Q: The target is a bacterial glycosyl transferase 2 family protein.

Target sequence: MNQPFFSIVIPTYNRPDRLKNCLQSISNLDYPRDRFEVIIIDDGSSMSLEPIVTPFHQQIEITFITQANAGPASARNTGAAKARGKFIVFTDDDCQPKPNWLNSLETQFTRTPKSLLGGKTLNRSERIICIQPPVNY

Starting minibinder: MKLKINFSDKDGKQTVRLKAGDFSVTVIMPADAKLFVPNVDDEENLNLLIQTKDGPKPLRIPLSQ

Structure prediction before any mutation:
């Protein structure tokens, strides 16, 4: 298989039931199987997650990676380094996407959103952008 | 243009460093926010879709000066 269109990066830690539900939803996507891959990063769970993942290998191209616990950022970085897709989708093991999820994401790429910028410009080639939650009073 | 992506978690926030050529963009966002599908388009804009509790927040950051 050459380059997939999407690489779905899924960090997981000590949540076998969440991961199973997530993978079941991904197995039901309408998107062509040869156009996406799934990369699961087990961030040092106390139990083996391989039995959860193994049944889905027949339906989905899955890369399963185990690492010593280092937090979700580290797991996302591991997944990003392995991703072969034209586009990388970062999600979590509690995601249960609808069947048209990847089709909808592909369509959204052609939109030009209005920029939502806050923060400091340090120099011409460096920016810091802060996304803050709304404050309701 | 190839996009390099590095996540770090600190002080209850996510920091994502995105590097494309000579440009570096640092995004600081809530720990529960999700970054979907970061990419650089043919016009050299960095496109981000950040899902927060309040819905998606699309960003388009020009990389040219």

A: All structures and outcomes here are model-based predictions, untested by experiment.

Q: In the first round, does the binder replacement D9M give tighter or looser binding than the starting design, our baseline?

A: Looser, the prediction says. D9, on the binder's first strand, rests against target A73 and hydrogen-bonds to its backbone. Methionine cannot accept that bond as a carboxylate does, which may matter, but the variant has no reliable placement from which to read new contacts.

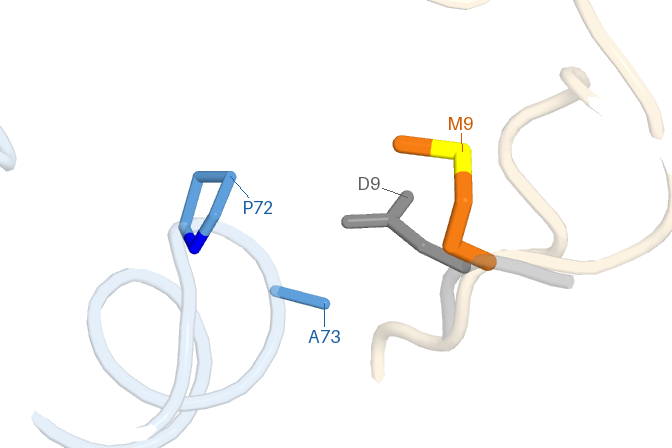
D9M near target P72 and A73, with the old side chain gray, the new one orange and target residues blue. The close-ups each come from a single predicted structure, whose polar contacts are dashed; the description keeps to bonds found in a majority of the models.

Q: Summarise the binding consequence of F7V.

A: Greatly reduced predicted binding. F7, also on the first strand, lies against target A73, R76 and F90, while a backbone hydrogen bond links it to target N77. The valine variant cannot be placed with confidence. Valine is probably too small to cover the same surface.

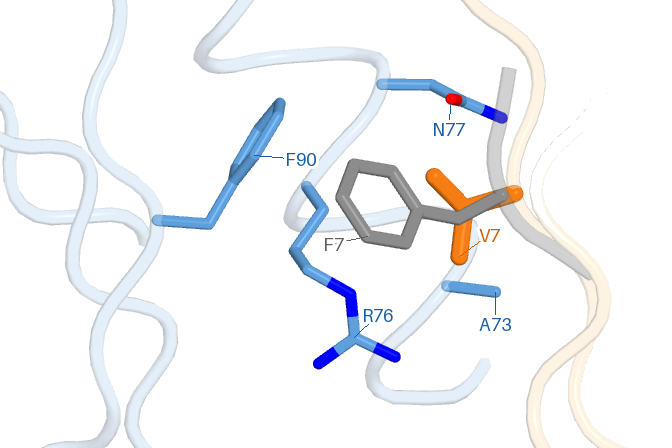
F7V with target A73, R76, N77 and F90.

Q: Tell me whether F7I affects binding.

A: It seems to: predicted binding weakens sharply, and again the pose is uncertain. Isoleucine is larger than valine and strongly hydrophobic, so greasiness alone looks insufficient. The patch around target R76 and F90 probably suits a broad, flat ring.

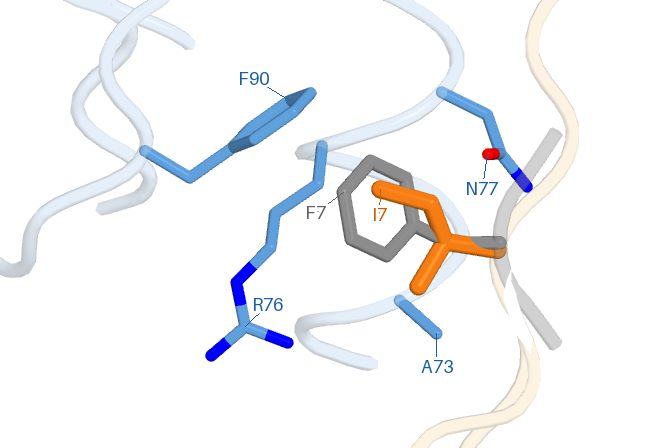
F7I beside target A73, R76, N77 and F90.

Q: What's the verdict on D9I/Q65T?

A: Unfavorable: weaker predicted binding. Isoleucine cannot make D9's hydrogen bond to target A73. Q65, at the binder's tail, touches target R124 and bonds to its backbone, a reach threonine may lack. With two replacements and no dependable pose, the blame cannot be divided.

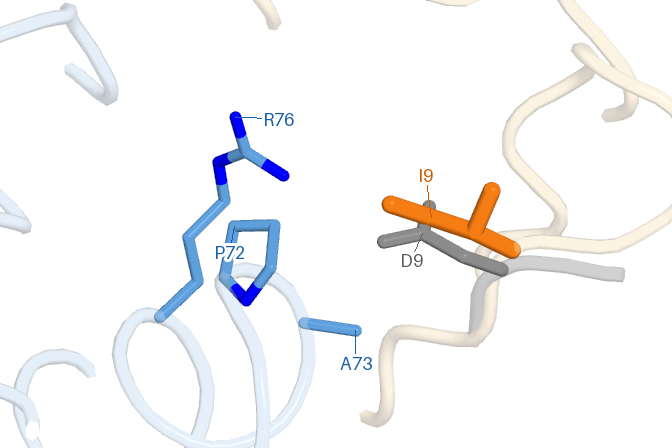
D9I with target P72, A73 and R76.

Q: Does N6D/P58H bind more tightly than the baseline?

A: No, predicted binding is essentially unchanged. N6 only grazes target N77, whereas D6 hydrogen-bonds to it. H58, on the sixth strand, keeps proline's contact with target P113 and adds a hydrogen bond to target Q108. However, binder D9 loses its hold on A73, so gains and losses may cancel. The baseline stays.

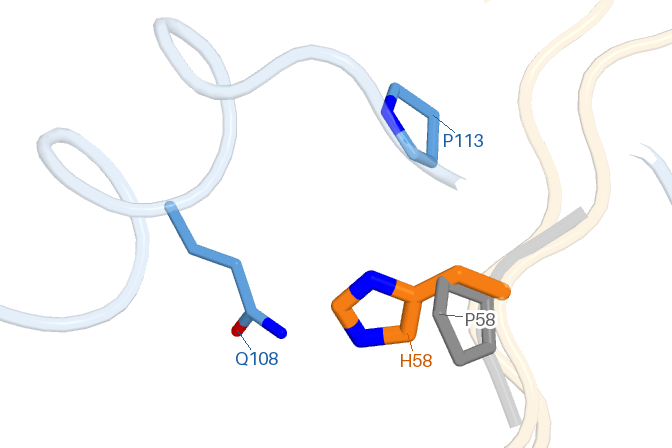
P58H with target Q108 and P113.

Q: Does P56V bind less well than the baseline?

A: No, it is predicted to bind better, and it becomes the baseline. P56, on the sixth strand, has no lasting target contact, and V56 just brushes target Q108. That hardly explains the gain. Valine may simply suit a strand better, since proline restricts the backbone and lacks an amide hydrogen.

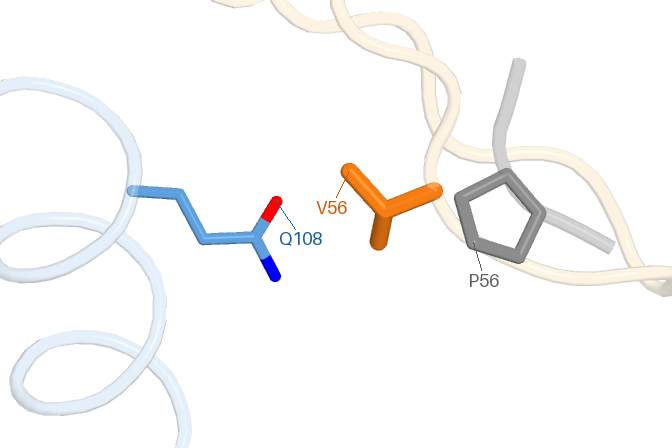
P56V near target Q108.

Q: Is binding tighter or looser with D9L?

A: Much looser in the model. In this baseline, D9 forms a salt bridge with target R76 as well as its bond to the A73 backbone. Leucine is similar in shape but can do neither, and its variant has no trustworthy pose. This suggests that polarity matters here.

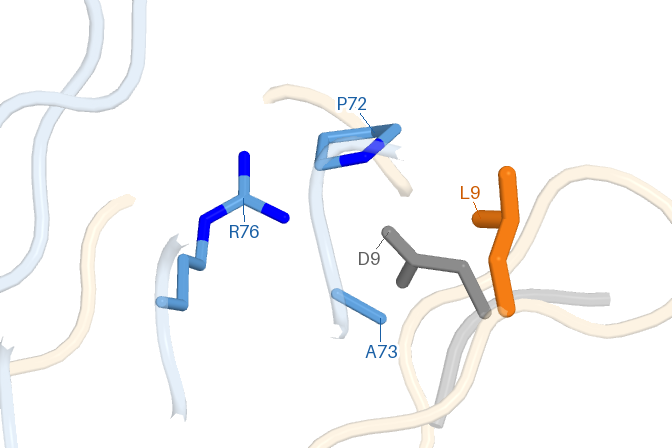
D9L with target P72, A73 and R76.

Q: What is the consequence of V27E?

A: Reduced predicted binding. V27, on the binder's third strand, touches target I131, while E27 lies against target I128 in a shifted pose. Binder Q14 gains a hydrogen bond to target R76, but T26 loses its backbone bonds to target R127 and I129, and I28 loses its bond to I129. A charge among these isoleucines probably disturbs the strand pairing.

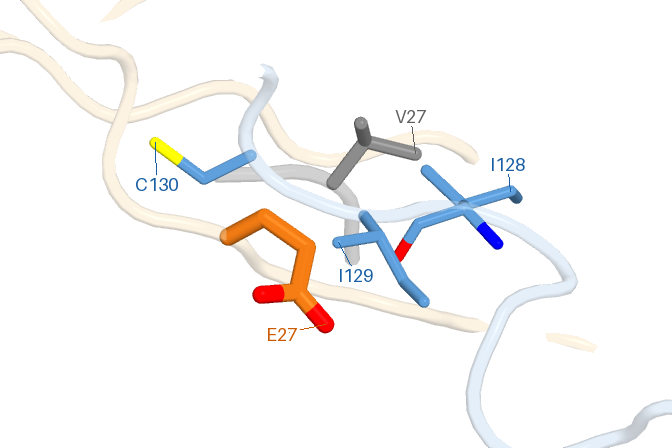
V27E with target I128, I129 and C130, the old binder laid onto the new pose.

Q: Does N47D affect binding?

A: It seems to: predicted binding improves, and D47 is carried forward. On the fifth strand, N47 leans on target P113, whereas D47 only skims target F109 and T112. Binder P30 gains contact with target I131 and P133, while V27 leaves I131. The new charge has no evident partner, so the cause is unclear.

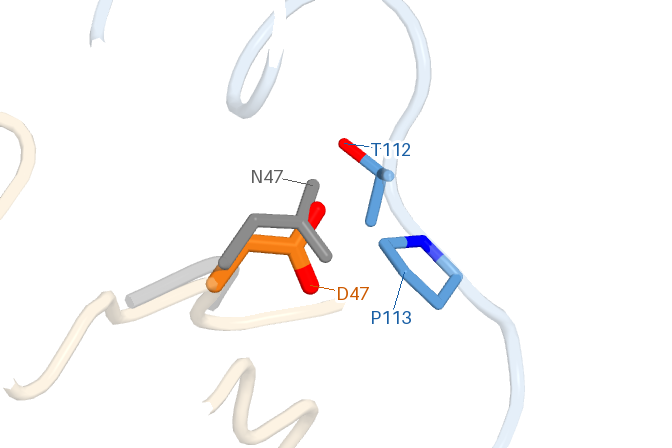
N47D near target T112 and P113.

Q: What's the verdict on A33Y?

A: Unfavorable: binding is predicted to weaken. A33, in a binder loop, has only a glancing contact with target F90, and Y33 reaches target I131 instead. There are gains, including a salt bridge from binder K34 to target D92, but binder P30 leaves I131, L35 leaves F90 and Q14 leaves R76. The bulky ring may displace its neighbors.

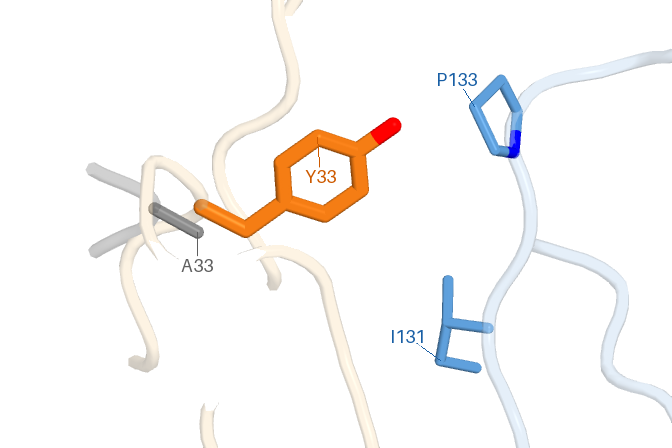
A33Y with target I131 and P133.

Q: Does L35Q bind more tightly than the baseline?

A: No, predicted binding is weaker. L35, on the fourth strand, holds target F90 through both side-chain contact and backbone pairing. Q35 instead meets target T91 and W101, hydrogen-bonding to the latter. Binder K34 gains bonds to target D92 and D94, but D9 loses target A73. The new polar contacts apparently do not make up for the losses.

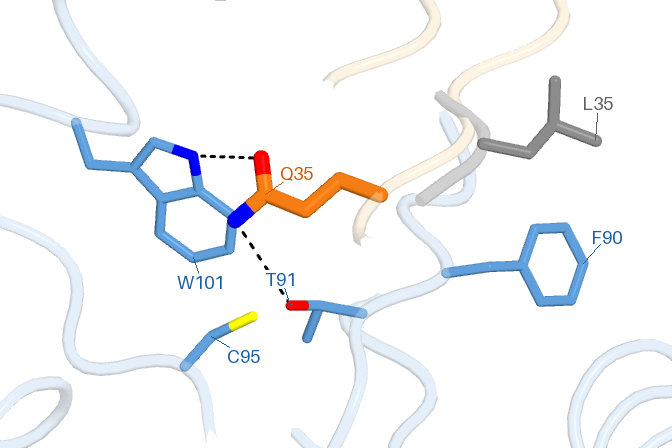
L35Q with target F90, T91, C95 and W101, the old binder laid onto the new pose.

Q: Does Q51E bind less well than the baseline?

A: No, about as well, by prediction. Q51, on the fifth strand, is marginally in contact with target W101, and E51 hydrogen-bonds to it. The cost of stripping water from a carboxylate may offset that bond. The baseline keeps Q51.

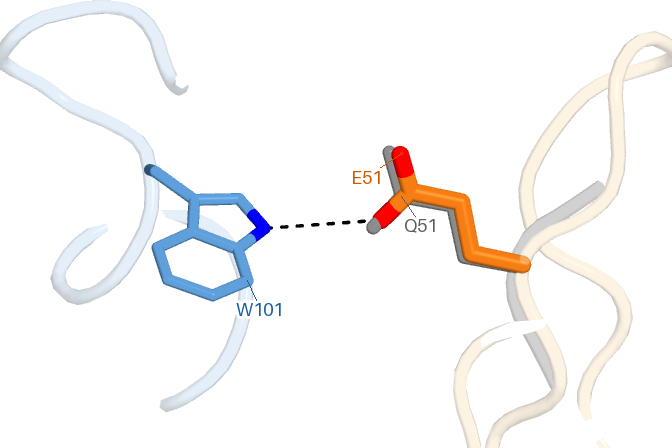
Q51E beside target W101.

Q: Is D9R a tighter or a looser binder?

A: It is predicted to be far looser. D9 nestles against target P72 and A73 and bonds to the A73 backbone, while R9 makes no persistent contact. Binder Q14 also loses target R76, and F36 loses target W101. Like the hydrophobic replacements, arginine cannot stand in for a short hydrogen-bond acceptor, and nearby R76 may repel it.

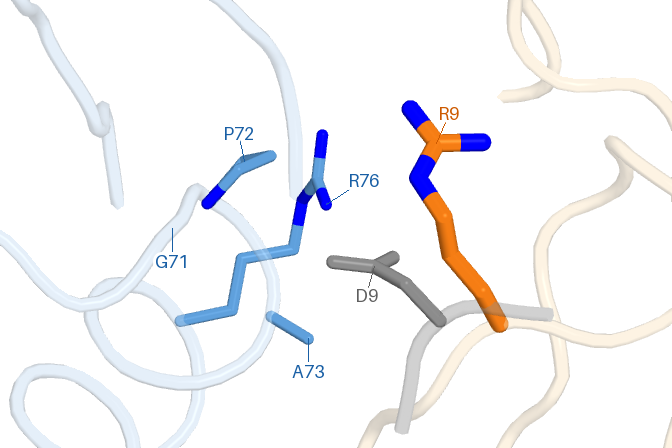
D9R with target G71, P72, A73 and R76.

Q: Summarise the effect of T26D.

A: Reduced binding in the model. Both residues keep the third strand's backbone bonds to target R127 and I129, and D26 even adds contact with target I128, so the contacts don't explain the drop. Aspartate favors strands less than threonine does, which could contribute.

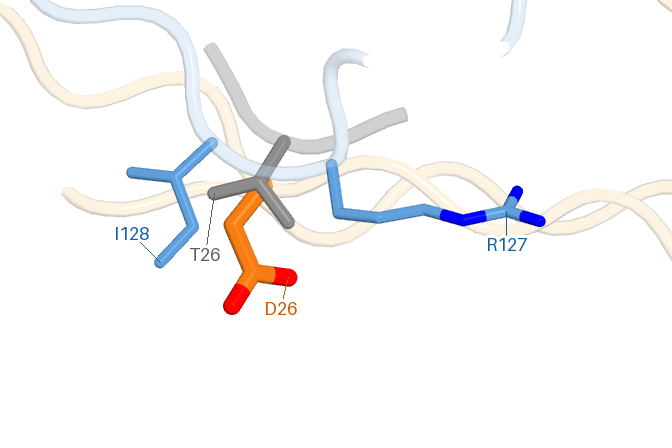
T26D with target R127 and I128.

Q: Tell me whether D54Q/L59F affects binding.

A: It seems to: computed binding improves, and both replacements enter the baseline. D54, in a loop, touches target P134, while Q54 has no regular partner. On the sixth strand, L59 contacts target I129, whereas F59 reaches target L117 and I131. Binder S24 gains backbone pairing with target S125, though V37 leaves target F90. The ring plausibly fills a hydrophobic patch better, but neither replacement appears alone, so neither can take the credit.

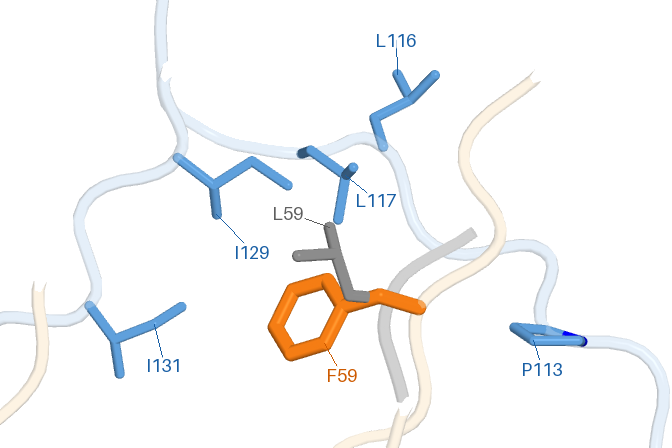
L59F with target P113, L116, L117, I129 and I131.

Q: And the verdict on N39R?

A: Favorable: stronger predicted binding, so R39 is kept. In the loop after the fourth strand, N39 hydrogen-bonds to the backbone of target A83 and G85 and touches K86 and I88. R39 bonds to the backbone of R84 and G85, lies along R84 and I88, and retains the backbone pairing with K86. Binder F23 and V27 also gain target R127 and I129, respectively. Arginine's long, hydrogen-donating side chain may suit this target loop's backbone carbonyls.

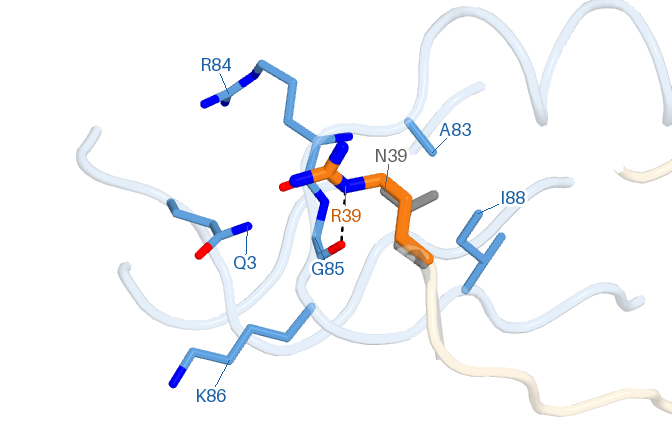
N39R with target Q3, A83, R84, G85, K86 and I88.

Q: Does D9V/Q51W bind more tightly than the baseline?

A: No, predicted binding is far weaker. V9 scarcely reaches target A73 and lacks aspartate's hydrogen bond. W51 trades Q51's bond to target W101 for contact with target C95. Binder N6, V27 and R39 lose contacts too. The drop fits the other replacements of D9, although W51 may share responsibility.

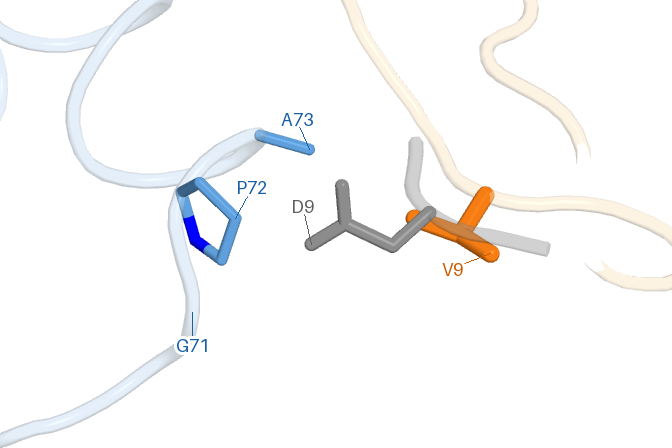
D9V with target G71, P72 and A73.

Q: On the present baseline, does A33Y bind less well?

A: Yes, less well, according to the model. Again the slight contact with target F90 gives way to tyrosine against target I131, and again binder P30 loses I131. Binder V27 also leaves target I129, and I61 leaves target R127. The repeat supports the idea that tyrosine competes with P30 for space.

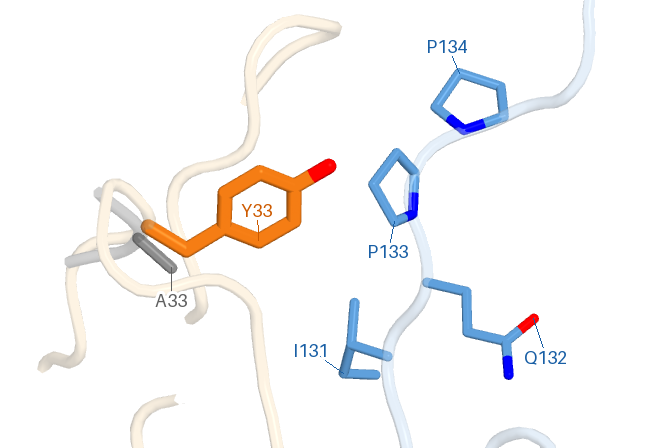
A33Y with target I131, Q132, P133 and P134.

Q: Does K57E make binding tighter or looser?

A: Much looser, as predicted. Neither lysine nor glutamate at this sixth-strand position keeps a steady target contact, and the only loss is binder I61's contact with target R127. That does not explain so large a drop. Reversing the charge might affect the binder's fold or longer-range electrostatics.

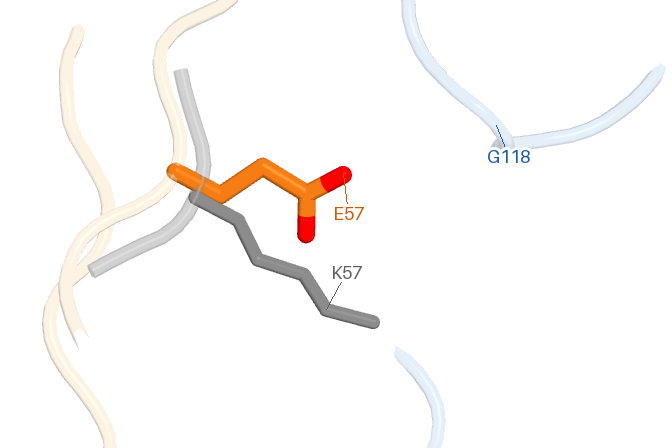
K57E near target G118.

Q: Which design is best overall?

A: The one carrying N39R/N47D/D54Q/P56V/L59F. It is predicted to bind far better than the starting design, with a confidently modelled interface.

Final sequence: MKLKINFSDKDGKQTVRLKAGDFSVTVIMPADAKLFVPRVDDEENLDLLIQTKQGVKPFRIPLSQ

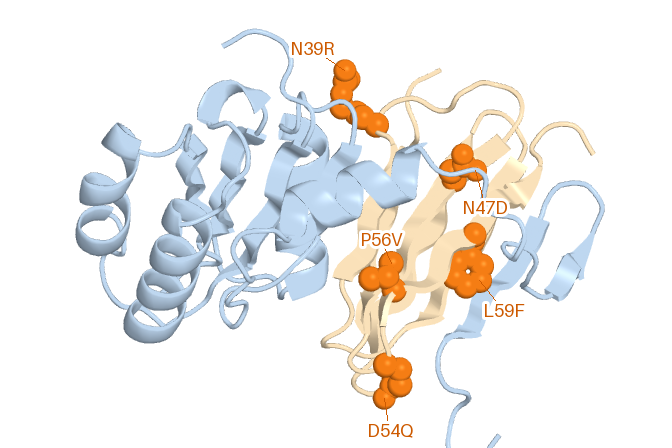
The final complex, target pale blue and binder pale orange, with side chains that differ from the start as orange spheres.

Q: What does this target want from a binder?

A: The predictions favor backbone pairing along two stretches. Binder S24, T26 and I28 pair with the target between S125 and I131, while binder L35, V37 and R39 pair with target F90, I88 and K86.

Around that frame, they favor hydrophobic side chains: an aromatic ring at binder position 7 against target A73, R76 and F90, leucine at 35 against F90, and valine at 27 by I129. In the final model, binder F36 also covers target V89, W101, L105 and F109, and F59 meets L116, I129 and I131, though F59's benefit is not separated from Q54's.

Among polar positions, the predictions favor aspartate at 9 for the target's A73 backbone and arginine at 39 for the backbone of R84 and G85. They also prefer D47, V56 and K57, for reasons the contacts leave open.

They disfavor hydrophobic or positive replacements at 9, smaller aliphatic residues at 7, acids at 26, 27 and 57, tyrosine at 33 and glutamine at 35. An added hydrogen bond is no assurance of better predicted binding, especially when existing contacts are lost along the way.